# Shaping a nanobody against a flavodoxin family protein

Our target is a flavodoxin family protein from a Synergistaceae bacterium, or possibly one domain of it. The site combines a strand, its neighbouring loops and helical surfaces, mixing hydrophobic and charged side chains.

Here is the target: MKGTTVLFGSPRRGGNSESLAEAFLRGAGEKAGEIFRFHLEEPNAISGCMDCRQCWTGGKPCVLDDSMREIYEALRRSELILFVSPLYWYTWSGQIKLAIDRFLPFVSENALYTLKGKKSILFSTAGDTDPDCFDGLRFAYRASCELLGLESLLELLAHGIYRRGDIDGTEWLDRAERFGKSL

Here is the starting nanobody: QVQLVESGGGLVQAGGSLRLSCAASRRIDSLQVMAWFRQAPGKEREFVAKIESYRDITTYGDSVKGRFTISRDKGKNTVYLQMDSLKPEDTAVYYCAATDISSTFTGPEVFDYWGQGTQVTVSS

We number sequentially along each chain, without an antibody numbering scheme. All structures and effects come from computation, and no experiment confirms them.

At the start, the binder's CDR3 makes most of the contacts. Its Ser102 pairs backbone to backbone with target Glu155, its Asp100 and Asp112 form salt bridges with target Arg175, and its Phe105 and Val110 rest against target Phe179. Each step mutates the working design, our best so far.

## D29R, Y54I and I101Y

This variant, modelled with the target, seems a much weaker binder. Binder residue 29 has no stable contact to lose, but Tyr54 normally touches target Asp135 and Arg138, and Ile101 touches target Leu156 and Arg175. The mutant has no reliable pose, so we cannot single out a cause.

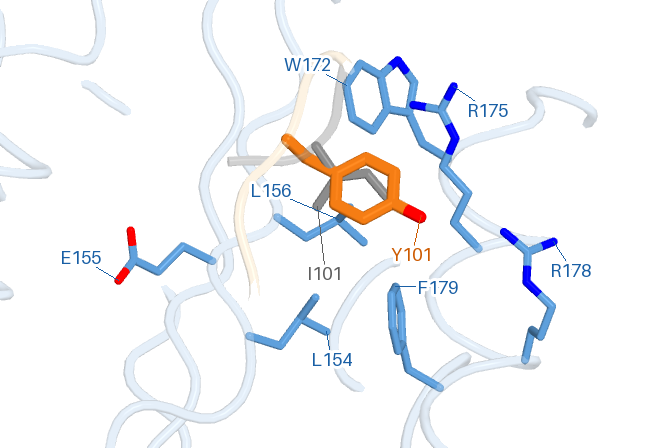
I101Y beside target Leu156, Arg175 and Phe179, with the old side chain gray, the new one orange and the target blue. Here and below, any dashes link polar atoms that lie close in one sampled model; the text goes by what most predictions agree on, which may be fewer bonds.

## D29S, S103T and G107T

With these mutations, predicted binding improves. Binder Ser103 only grazes the target, whereas Thr103 hydrogen-bonds to the backbone of target Leu153 and packs against Phe179. Binder Thr107 adds packing and a hydrogen bond at target Ser182, while Ser29 stays out of contact.

The binder's Ile101 also gains target Trp172 and Phe179, although its Gln32 and Glu52 lose polar contacts. Threonine's pairing of hydroxyl and methyl plausibly suits this mixed surface, but the credit belongs to the set. We carry all three forward.

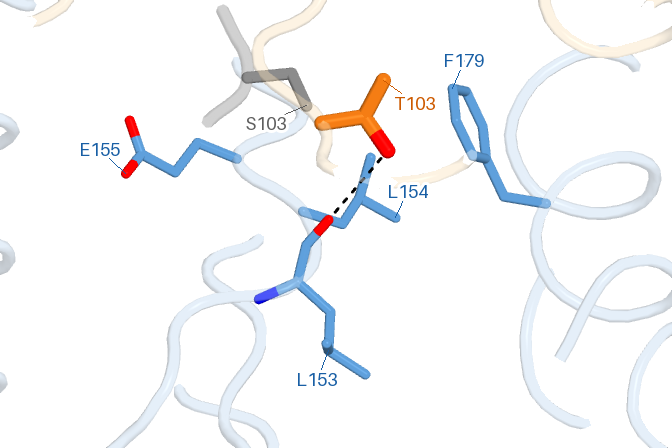
S103T with target Leu153, Glu155 and Phe179.

## Y54I, I101L and S102P

Placed in the working design, these mutations shift predicted binding sharply for the worse. No dependable pose emerges. Binder Tyr54 and Ser102 ordinarily contact target Arg142, and Ile101 sits among hydrophobic side chains. Proline lacks an amide hydrogen and could disrupt the backbone pairing with target Glu155, though any of the mutations may contribute.

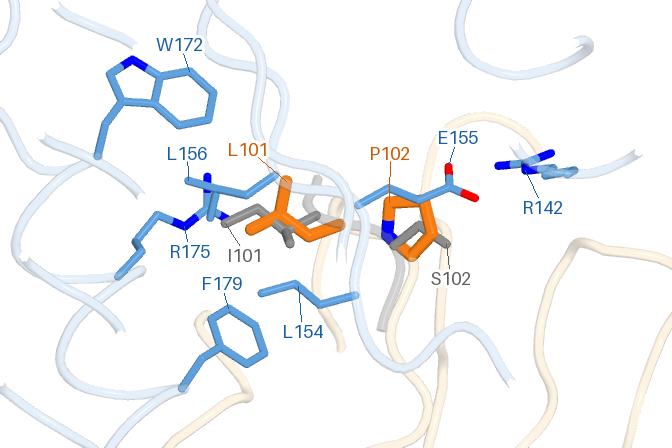
I101L and S102P with target Arg142, Glu155 and Leu156.

## S102R, F105I and D112E

This variant probably binds far worse, according to the model. Again the pose is uncertain. Arginine at binder position 102 might clash with target Arg142, isoleucine removes the ring lying on target Phe179, and glutamate lengthens the acid serving target Arg175 and Arg178. We cannot separate these possibilities.

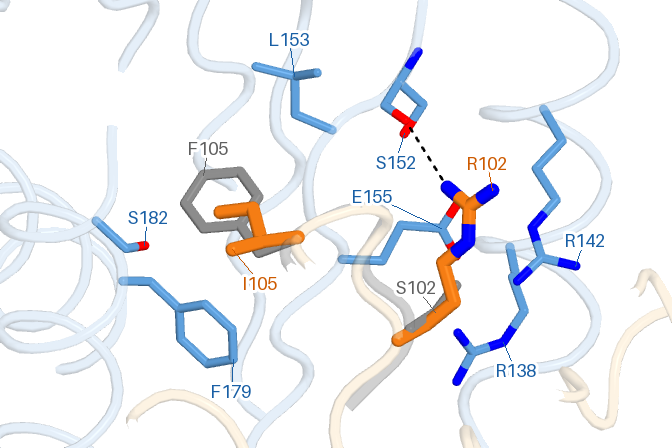
S102R and F105I with target Arg142, Glu155 and Phe179.

## I101M

The likely effect of I101M is weaker predicted binding. Binder Ile101 packs against target Leu156, Trp172, Arg175 and Phe179. Methionine reaches target Leu154 but loses both aromatic partners, and binder Thr107 loses its hydrogen bond. A compact, branched side chain seems to fit here better than a flexible one.

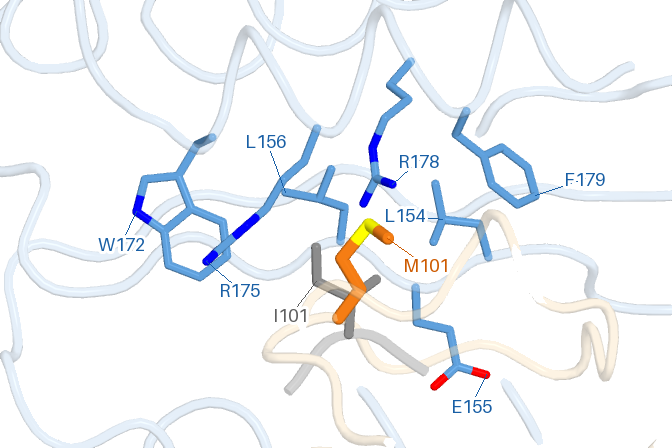
I101M among target Leu154, Leu156, Trp172 and Phe179.

## F105V

In the modelled complex, F105V appears to be a weaker binder. Binder Phe105 spans target Leu153, Phe179, Ser182 and Leu183, while valine keeps only Leu153 and Phe179. It is presumably too small to cover the patch.

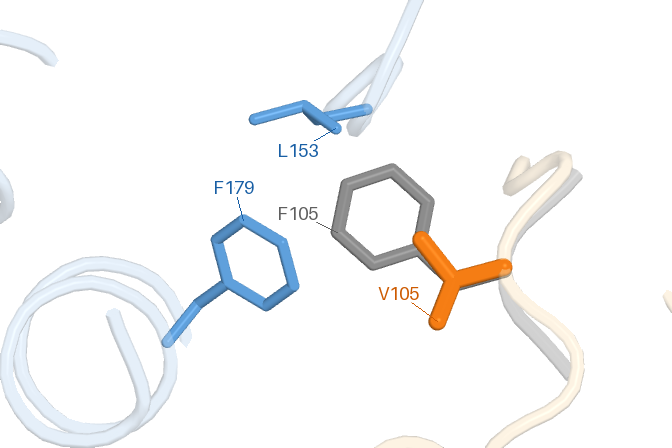
F105V with target Leu153 and Phe179, the old binder overlaid on the new pose.

## T99I

As for T99I, computed binding improves. Binder Thr99 hydrogen-bonds to target Arg175, and isoleucine trades that for packing against target Phe179. Since the binder's aspartates already engage that arginine, covering the hydrophobic ring may be worth more. We keep Ile99.

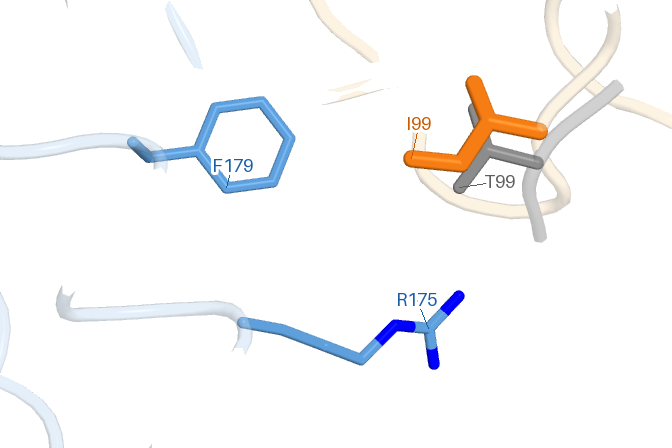
T99I beside target Arg175 and Phe179.

## F105Y

Introduced into the working design, F105Y shifts predicted binding very unfavorably. Tyrosine keeps target Phe179 but loses Leu153, Ser182 and Leu183, and binder Glu109 loses its backbone hydrogen bond to target Arg178. The added hydroxyl is perhaps too bulky or too polar for this spot.

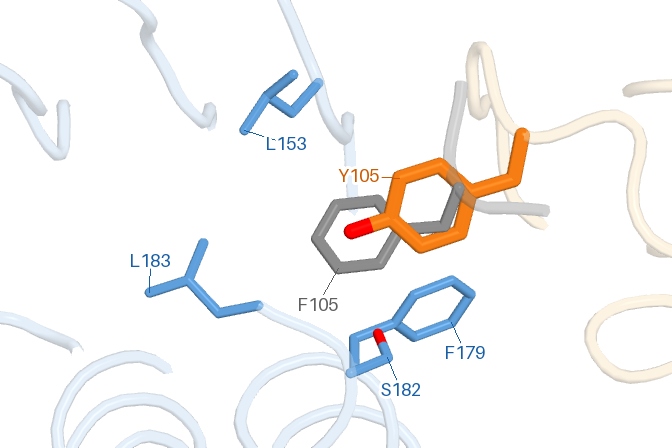
F105Y with target Leu153, Phe179, Ser182 and Leu183.

## V110N

The V110N variant is expected to bind worse. Like valine, asparagine touches target Phe179, and it even adds a hydrogen bond to target Ser182. However, binder Thr103 loses its bond to target Leu153, and binder Thr107 its packing on target Ser182. The new bond apparently fails to repay that disturbance.

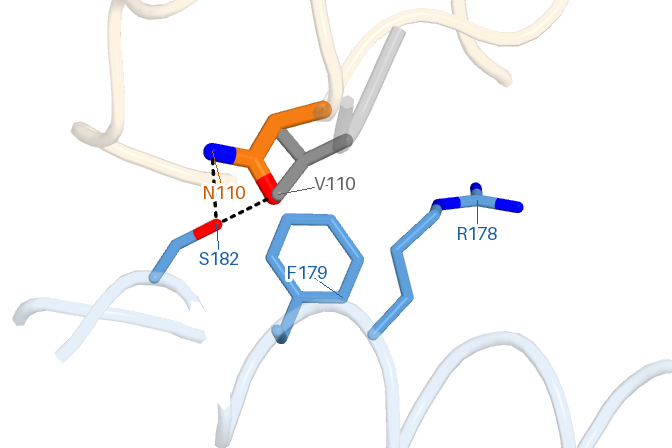
V110N near target Arg178, Phe179 and Ser182.

## F111Y

The likely effect of F111Y is stronger computed binding. Neither side chain at this binder position touches the target consistently, so the contacts offer no explanation. Tyr111 joins the working design.

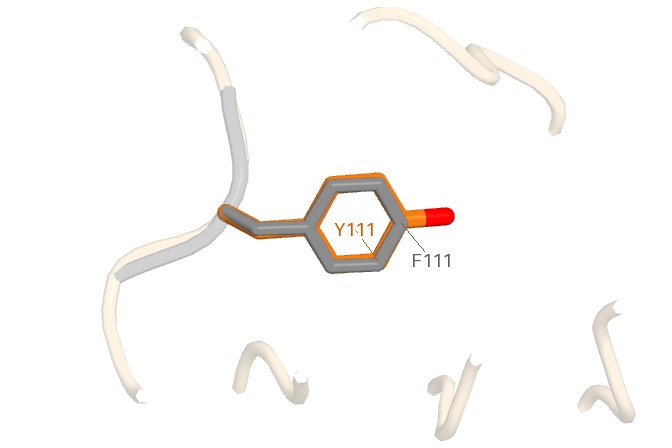
F111Y, with no target residue near enough to draw.

## I57T

Modelled with the target, I57T seems about the same as a binder. This CDR2 position makes no lasting target contact before or after, which fits the outcome. We stay with Ile57.

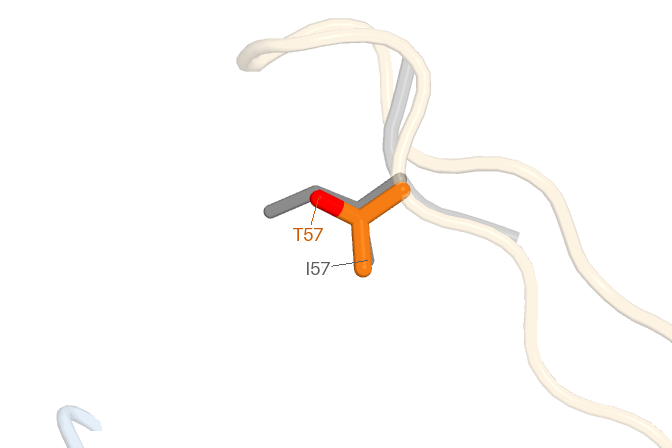
I57T, with no target residue close enough to appear.

## T104M

With T104M, predicted binding suffers badly. Both threonine and methionine pack against target Leu153 and pair with its backbone. Elsewhere, binder Arg55 loses its salt bridge to target Glu146. That may contribute, but the local contacts do not explain so large a drop.

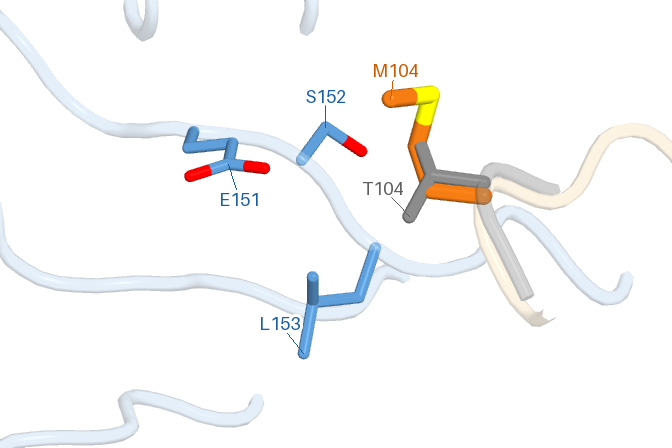
T104M beside target Glu151, Ser152 and Leu153.

## T103I, F105W and E109D

Together in the working design, these mutations move modelled binding steeply downward. Binder Ile103 keeps target Phe179 but lacks the hydroxyl to bond with target Leu153. In the binder, Trp105 misses target Leu183, Asp109 loses the backbone bond to target Arg178, and Thr107 lets go of target Ser182. The blame cannot be divided among them.

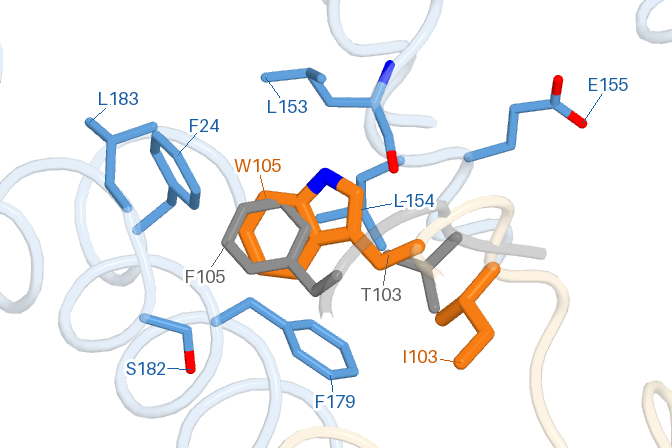
F105W and T103I with target Leu153, Phe179 and Leu183.

## I101L

On its own, I101L probably binds worse, the model suggests. Leucine retains target Leu156, Arg175 and Phe179 but, like methionine, gains Leu154 and loses Trp172. Hydrophobicity alone seems insufficient, and the position of the branch may matter.

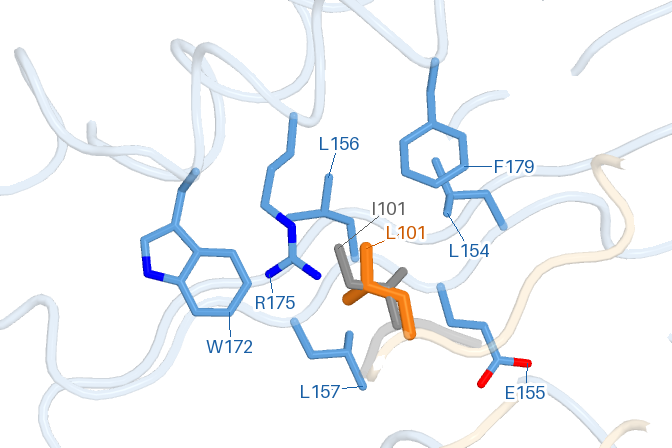
I101L among target Leu154, Leu156, Trp172 and Phe179.

## I99N

The expected effect of I99N is weaker binding. Asparagine gives up target Phe179 and hydrogen-bonds to target Arg175, as the original threonine does. Both polar residues trail isoleucine, supporting the idea that this binder position rewards hydrophobic packing.

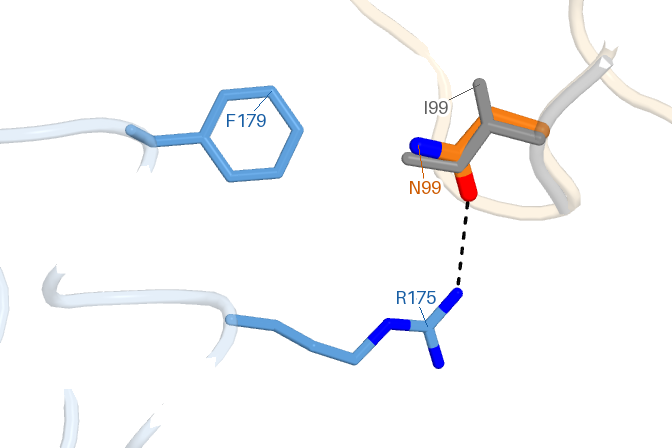
I99N beside target Arg175 and Phe179.

## The final design and what the target wants

The best design overall carries D29S, T99I, S103T, G107T and F111Y. It has a confidently modelled interface and is predicted to bind far better than the start.

Here is its sequence: QVQLVESGGGLVQAGGSLRLSCAASRRISSLQVMAWFRQAPGKEREFVAKIESYRDITTYGDSVKGRFTISRDKGKNTVYLQMDSLKPEDTAVYYCAAIDISTTFTTPEVYDYWGQGTQVTVSS

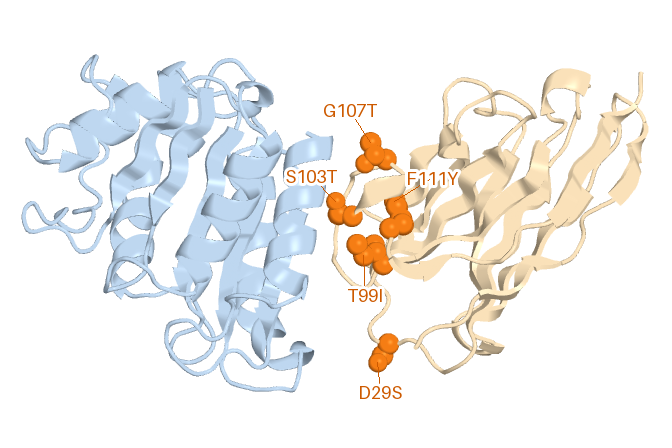
The final complex, with the target pale blue, the binder pale orange and the mutated side chains as orange spheres.

The predictions favor a CDR3 that surrounds target Phe179 with well-fitted hydrophobic side chains: Ile99, Ile101, Phe105 and Val110. Binder Ile101 also reaches target Trp172, and binder Phe105 reaches target Leu183.

Around this core, the favored design pairs the backbones of its Ser102 and Thr104 with target Glu155 and Leu153, while its Thr103 and Thr107 hydrogen-bond to target Leu153 and Ser182. Its Asp100 and Asp112 meet target Arg175, with Asp112 also reaching Arg178. From CDR2, Tyr54 lies against target Arg142 and Arg55 pairs with target Glu146. Tyrosine is preferred at binder position 111, for reasons unknown.

In the binder, the predictions discourage polar residues at 99, asparagine at 110, leucine or methionine at 101, valine or tyrosine at 105, and methionine at 104. Here, an added hydrogen bond appears to be a poor trade when it costs packing.